User: The target is a cyclic nucleotide-binding domain-containing protein from Rhodoblastus: MSLESDVKALARLPIFSAFEPEALKLIAFAAEPVKFGAGDVLFRNGEVSDAGFLILSGSIMLDLGHGTMDNGKIVGPGALIGELALLAPTVHPSTAIARENATTLKLPRSLIRRVLEEFPESARRAREALRQEIEKFGDELDKARRAL

The starting design is a 93-residue minibinder: DDEEKRLRLFKKAMEKFDKLAEPSLKRLKRRILRENPGIDEEELQKRLEPVMKIFREWFKAYIELNLLSDGDDIEEEADDMLRPITEFFLDTD

Computed backbone of the complex, before any changes:
């Protein structure tokens, strides 16, 4: 996959929408492509995350239950698994298992931190975007209430 | 050093979040149950808990980004970093 294609895929993700183009190019250039075979585990529930994964091809099952095979959610190309792990240590709420051969772009938190240190305006824009998401938290609580 | 200072401020921010979140969630649950008496309290808790966990992770990311800024006055800026959660939890009532 080309660098230009990877930059476009990153730019479509909400977390990166505030990033300057040169910051996205650096992320795309330095990110690690990682392939998974069917049945491979990307990460396990309860593990501390240090990276997110952008799915480029294939599909991943997110298993939220304790070993039950019927409760997984399937995500495919364009999805970012572990979005918040890019910015802060998080605990994976699910086990991620490749359902088929999958190609991903691994985005380590250390890479994102280094890019934001080199691009202070992108960091400033990302902070404002996160502030706005925090202010919208009430809407998420209302959605959870209404789903009852 | 600066890394130790950043870690201390991060821990302080997360402690304040945790201190505010539990009482606010209780107040929100109480209001919802009062307005919707047919809702099972245990089921409501199961619905709200993941949302609060996600919010906590978003706040962690917000704090990490603020600590990356050039902050010779990081402690003075700590109260500003906490303002969004203070305002949110006070407005949840």
């Amino acid at each position: 996959m080309s660098l230009e294609s990877d930059v476009k895929a990153l730019a479509r993700l909400p977390i990166f929408s505030a990033f300057e183009p040169e910051a996205l190019k650096l992320i795309a250039f330095a990110a690690e492509p990682v392939k998974f075979g069917a049945g491979d585990v990307l990460f396990r529930n309860g593990e501390v995350s240090d990276a997110g994964f952008l799915i480029l091809s294939g599909s991943i099952m997110l298993d939220l239950g304790h070993g039950t095979m019927d409760n997984g959610k399937i995500v495919g190309p364009g999805a970012l698994i572990g979005e918040l792990a890019l910015l802060a240590p998080t605990v994976h709420p699910s086990t991620a298992i490749a359902r088929e051969n999958a190609t991903t772009l691994k985005l380590p938190r250390s890479l994102i931190r280094r890019v934001l240190e080199e691009f202070p305006e992108s960091a400033r824009r990302a902070r404002e975007a996160l502030r706005q998401e925090i202010e919208k938290f009430g809407d998420e609580l209302d959605k959870a209430r209404r789903a009852l | 050093d600066d890394e130790e200072k950043r870690l201390r401020l991060f821990k302080k921010a997360m402690e304040k979040f945790d201190k505010l979140a539990e009482p606010s969630l209780k107040r929100l649950k109480r209001r919802i149950l009062r307005e919707n008496p047919g809702i099972d309290e245990e089921e409501l808790q199961k619905r709200l808990e993941p949302v609060m966990k996600i919010f906590r992770e978003w706040f962690k990311a917000y704090i990490e980004l603020n600590l990356l800024s050039d902050g010779d006055d990081i402690e003075e800026e700590a109260d500003d970093m906490l303002r969004p959660i203070t305002e949110f939890f006070l407005d949840t009532d």

Where does it sit?

Model: Mainly its second helix lies against the target's Leu87, Leu130, Ile134, Phe137 and Leu141, a hydrophobic stretch bordered by Arg113, Arg127 and Arg131. All structures and binding outcomes here are computed, and none comes from an assay. Each step makes replacements in the best design so far; replaced residues are the binder's, and their partners are the target's.

User: Take p.Glu43Asp, p.Leu65Tyr and p.Leu68Tyr in helix 2, with p.Phe88Met in helix 3. Glu43 touches Leu148, Leu65 sits among Leu87, Ala126, Arg127 and Leu130, Leu68 meets Arg113, Leu116 and Glu117, and Phe88 covers Gly138 and Leu141. Would this variant lose grip?

Model: Yes, its predicted grip loosens greatly, and no reliable pose emerges. The tyrosines may be too bulky for the leucine sites, though any of the four could contribute.

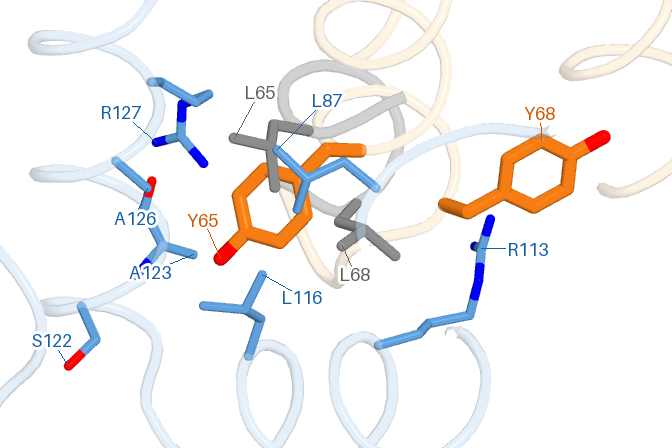
Replacements p.Leu65Tyr and p.Leu68Tyr on the earlier pose near target Leu87 and Leu116, with old side chains gray, new ones orange and target residues blue. Here and below, any dashes link polar atoms that lie close in one sampled model; only those that persist from model to model count as bonds in the text.

User: Next are p.Ile32Glu, p.Glu57Thr and p.Glu64Leu. Ile32, in helix 1, touches Arg145, Glu57 grazes Leu84, Pro89 and Thr90, and Glu64 meets Ala88 and salt-bridges Arg113. How is the favourability of binding affected?

Model: It is predicted to fall steeply. The binder cannot be placed with confidence, so there are no new contacts to explain why.

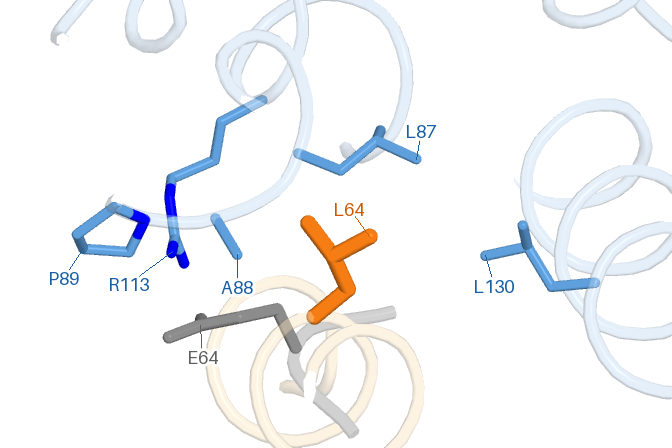
Replacement p.Glu64Leu on the earlier pose, near target Ala88 and Arg113.

User: In helix 2, Val51 touches Phe137, Glu140 and Leu141, while Trp58 touches Leu84, Leu130 and Glu133. What is the expected outcome of p.Val51Ile with p.Trp58Met?

Model: Probably unchanged binding, so neither is kept. Ile51 retains Phe137 and Leu141, and Met58 lies against Glu133, Ile134 and Phe137. One set of hydrophobic contacts seems to substitute for another.

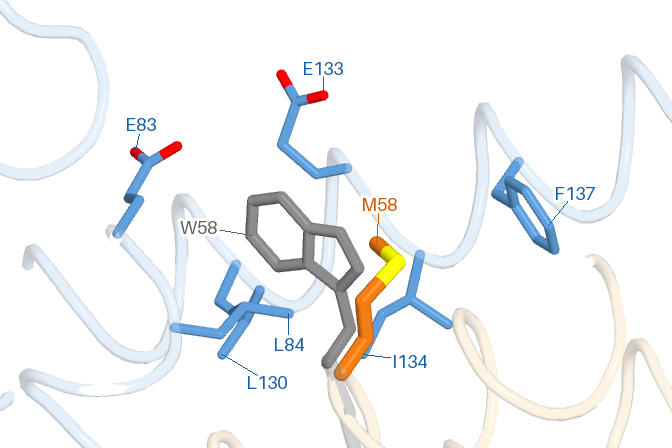
Replacement p.Trp58Met among target Glu133, Ile134 and Phe137.

User: How does p.Ile39Val with p.Trp58Tyr and p.Ala61Gln stack up against the best design so far? Loop residue Ile39 touches Leu148, Trp58 is as before, and Ala61 rests on Leu87.

Model: Roughly level in the prediction, and none is retained. Val39 loses contact, Tyr58 meets Pro14, Glu133 and Ile134, and Gln61 hydrogen-bonds to the Ile15 backbone. Gains may offset losses.

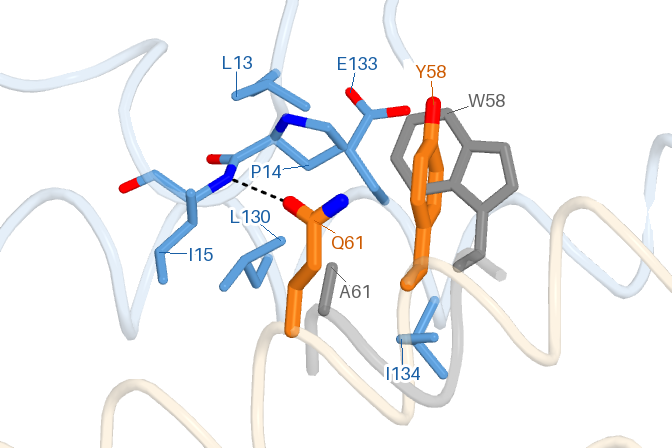
Replacements p.Trp58Tyr and p.Ala61Gln near target Pro14, Ile15 and Ile134, with the old binder laid onto the new pose.

User: What consequence does p.Trp58Met have alongside p.Asn66Val? Trp58 still meets Leu84, Leu130 and Glu133; Asn66 leans on Arg127.

Model: Predicted binding becomes stronger, and both carry forward. The pose shifts: Met58 touches Glu133 and Ile134, Val66 keeps Arg127, and binder Ser69 gains Ala123 and Arg124. Valine may suit the arginine's hydrocarbon stem, but neither replacement is tested alone.

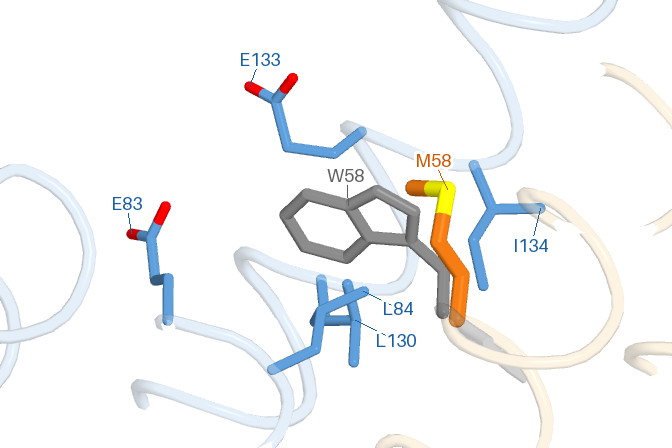
Replacement p.Trp58Met near target Glu133 and Ile134.

User: Tell me what p.Glu35Lys, p.Lys60Glu, p.Glu64Thr and p.Phe88Ser do to affinity. Glu35 has no steady partner, Lys60 hydrogen-bonds to the Pro89 backbone, Glu64 touches Leu87 and Ala88 and pairs with Arg113, and Phe88 now only grazes Gly138.

Model: They raise predicted affinity, and all four stay. Lys35 brushes Leu148, Glu60 rests on Ala88 and Pro89, and Ser88 hydrogen-bonds to Asp142. Thr64 gives up the salt bridge, which is evidently dispensable here. Serine may suit this polar edge better than an underused ring.

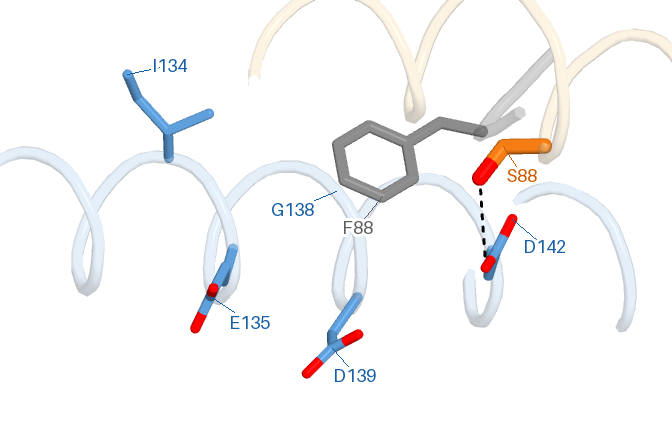
Replacement p.Phe88Ser near target Gly138 and Asp142.

User: Phe55, in helix 2, covers Phe137 and Leu141, and loop residue Gly71 skims Arg127. Would p.Phe55His with p.Gly71Leu loosen the grip?

Model: Yes, greatly, by prediction, so both are dropped. The pose moves, His55 meets Ile134 and Phe137, and Leu71 has no lasting partner. Histidine is more polar, and the loop may need glycine's flexibility.

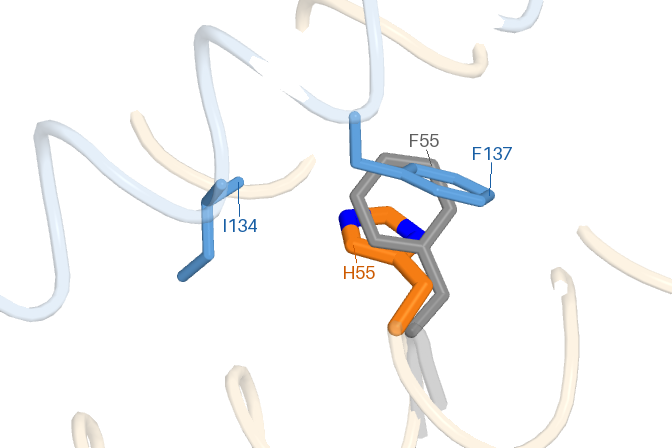
Replacement p.Phe55His beside target Ile134 and Phe137, with the old binder laid onto the new pose.

User: Consider p.Ile54Met, p.Thr64Met, p.Met81Glu and p.Asp91His. Ile54 touches Phe137, Thr64 grazes Leu87 and Arg113, Met81 in helix 3 lies on Arg131 and Ile134, and Asp91 brushes Arg145. What happens to the favourability of binding?

Model: The computed favourability drops sharply, and the set is discarded. In a shifted pose, Met64 reaches Glu83, Leu86 and Leu87, Met54 and His91 lose contact, and Glu81 only skims Arg127 and Arg131. A charge beside hydrophobic Ile134 is one plausible cost.

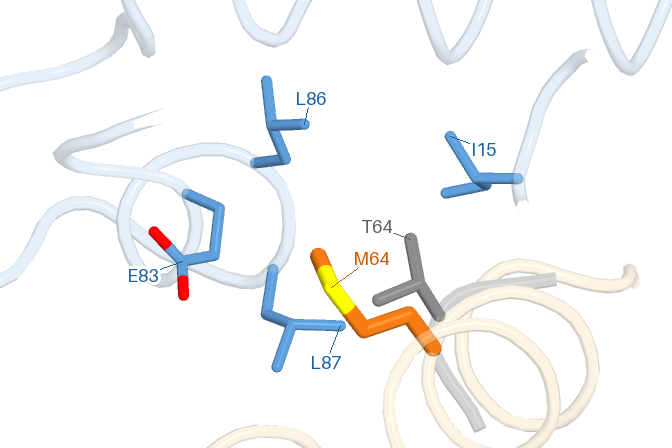
Replacement p.Thr64Met near target Glu83, Leu86 and Leu87, with the old binder laid onto the new pose.

User: What should I expect from p.Arg31Met with p.Ser69Thr? Arg31, in helix 1, grazes Arg145; loop residue Ser69 touches Ala123 and Arg124 and hydrogen-bonds to Arg127.

Model: Probably diminished binding, so neither stays. The pose shifts, with Met31 on Arg145 and Leu148. Thr69 keeps the hydrogen bond but loses the other contacts, perhaps because its extra methyl fits poorly.

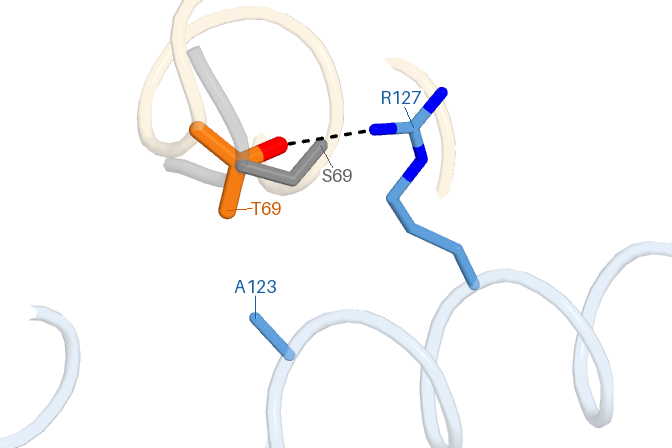
Replacement p.Ser69Thr near target Ala123 and Arg127, with the old binder laid onto the new pose.

User: Val51 touches Phe137 and Leu141, Glu57 touches Thr90, and Ala78 in helix 3 has no steady partner. How do p.Val51Ile, p.Glu57Asp and p.Ala78Leu compare with the best design so far?

Model: They are predicted to fall behind it and are set aside. All three keep their contact patterns, leaving the cause unclear, although binder Met58 loses Leu84 and Ser88 loses its bond to Asp142.

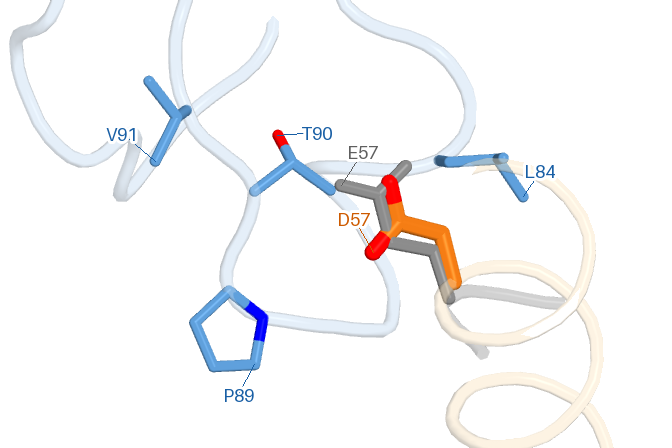
Replacement p.Glu57Asp beside target Thr90 and Val91.

User: What follows from pairing p.Phe55His with p.Glu57Asp, where Phe55 covers Phe137 and Leu141 and Glu57 meets Thr90?

Model: Modelled binding becomes weaker, so the pair is dropped. His55 keeps only Phe137, while Asp57 still meets Thr90. Reduced hydrophobic cover could matter, as could aspartate's poorer fit in helices.

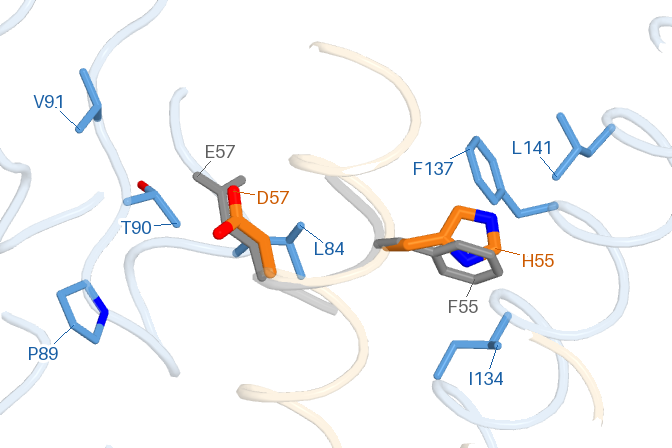
Replacements p.Glu57Asp and p.Phe55His near target Thr90, Phe137 and Leu141.

User: Tell me how p.Glu60Met, p.Leu65Pro and p.Phe89Gln affect affinity. Glu60 touches Ala88 and Pro89, Leu65 nestles among Leu87, Ala123, Ala126, Arg127 and Leu130, and Phe89 grazes Leu141.

Model: They lower predicted affinity greatly, leaving no dependable pose, and none is kept. Proline is the likeliest cause, since it disrupts helices and removes a central leucine.

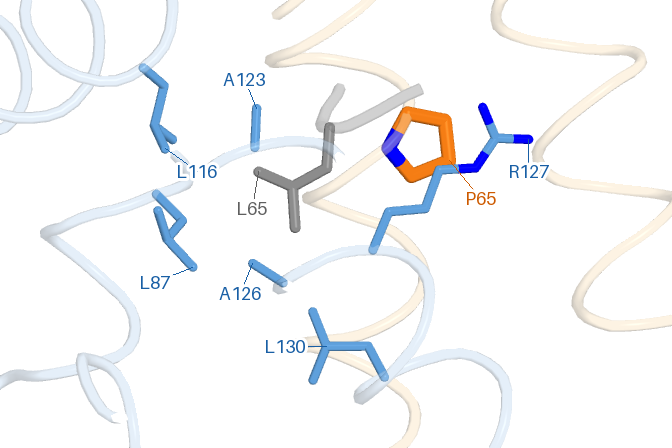
Replacement p.Leu65Pro among target Leu87, Ala126 and Leu130.

User: Would p.Arg31Ile, p.Glu60Asp, p.Tyr62Trp and p.Asp80Glu cost grip? Arg31 skims Arg145, Glu60 meets Ala88 and Pro89, and Asp80 grazes Arg131. Tyr62 touches Arg127, Leu130 and Ile134 and hydrogen-bonds to Arg131.

Model: Yes, the predicted grip loosens, and these are discarded. Ile31 loses contact, Asp60 keeps only Ala88, and Glu80 brushes Glu135. Trp62 touches Leu130 and Arg131 without the hydrogen bond, so tyrosine's shape and hydroxyl may matter.

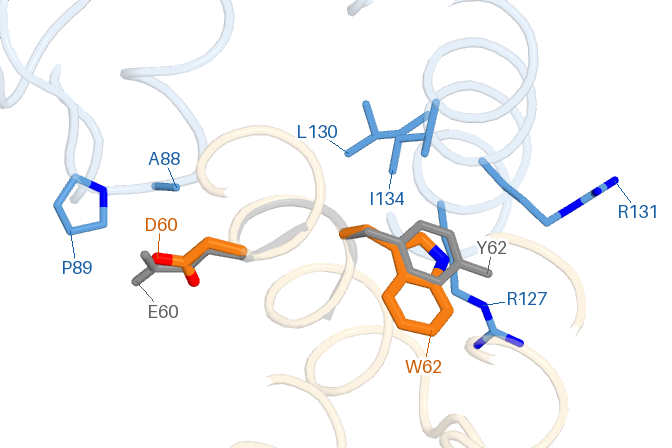
Replacements p.Tyr62Trp and p.Glu60Asp near target Arg131 and Ala88.

User: How does favourability respond to p.Phe55His with p.Pro84Phe? Phe55 covers Phe137 and Leu141; Pro84, in helix 3, hardly reaches Ile134.

Model: It is essentially unaffected in the prediction, and neither is adopted. His55 again lacks Leu141, while Phe84 lies on Ile134 and Glu135, possibly compensating.

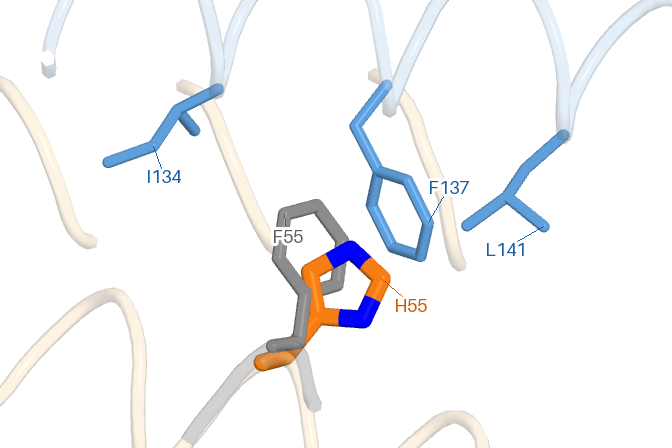
Replacement p.Phe55His near target Ile134, Phe137 and Leu141.

User: What is expected of p.Leu67Asp, p.Pro84Phe and p.Asp91Gly? Leu67, in helix 2, has no steady partner, Pro84 grazes Ile134, and Asp91 skims Arg145.

Model: Probably improved binding, and all three carry forward. Asp67 salt-bridges Arg113, Phe84 covers Ile134, Glu135 and Gly138, and Gly91 still skims Arg145. The charge pair and broader packing both plausibly help, though their shares are unknown.

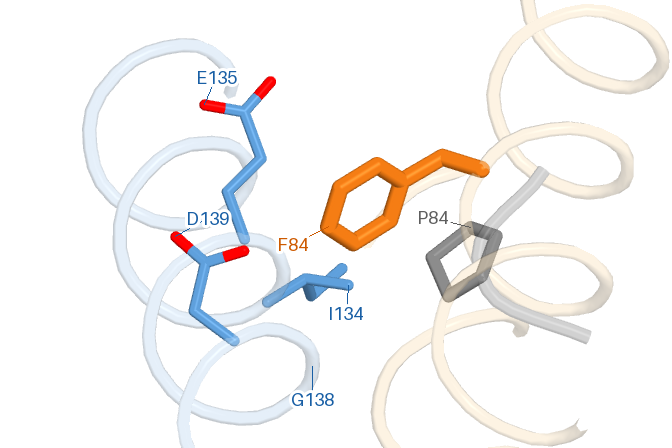
Replacement p.Pro84Phe against target Ile134, Glu135 and Gly138.

User: Met58 now touches Leu84, Glu133, Ile134 and Phe137, and Val66 touches Arg127. How does p.Met58Ala with p.Val66Met stack up?

Model: Far behind the best design so far, by prediction. Met66 keeps Arg127, but Ala58 reaches only Leu84 and Ile134. Alanine probably leaves empty a space that methionine, tryptophan or tyrosine can occupy.

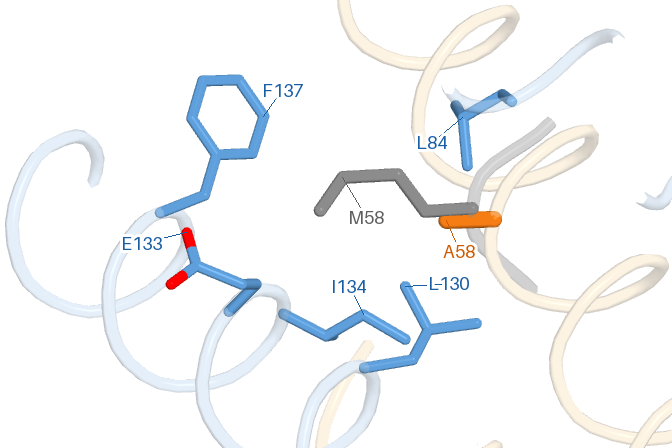
Replacement p.Met58Ala among target Leu84, Ile134 and Phe137.

User: Which design is best overall?

Model: The one combining p.Glu35Lys, p.Trp58Met, p.Lys60Glu, p.Glu64Thr, p.Asn66Val, p.Leu67Asp, p.Pro84Phe, p.Phe88Ser and p.Asp91Gly. It has a confident modelled interface and is predicted to bind far better than the start.

Its sequence is: DDEEKRLRLFKKAMEKFDKLAEPSLKRLKRRILRKNPGIDEEELQKRLEPVMKIFREMFEAYITLVDLSDGDDIEEEADDMLRFITESFLGTD

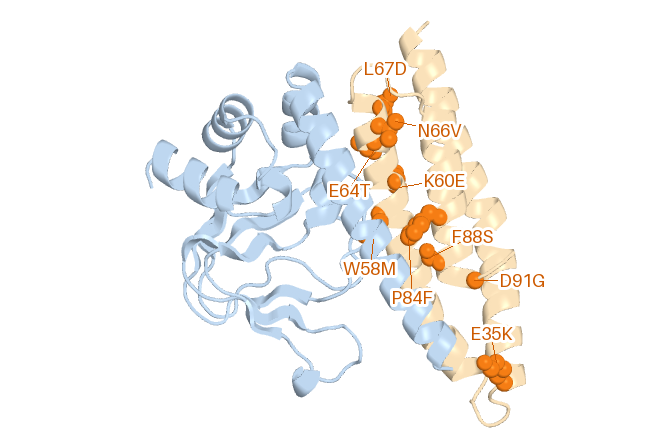
The final complex, with the target pale blue, the binder pale orange and side chains that differ from the start as orange spheres.

User: What does this target want from a binder?

Model: The predictions favor hydrophobic side chains at binder positions 51, 54, 55, 58, 81 and 84, covering target Ile134, Phe137 and Leu141, with something sizeable at 58. They favor leucines at 65 and 68 against target Leu87, Leu130 and Leu116, and tyrosine at 62 beside Arg131. Around the rim, binder Asp67 and Asp72 pair with target Arg113 and Arg127, while small Thr64 and Ser69 hydrogen-bond to the target's backbone.

Because replacements come in groups, the warnings are inferences: avoid proline or tyrosine at binder position 65, alanine at 58, a charge at 81, aspartate at 57, and larger residues at loop positions 69 and 71.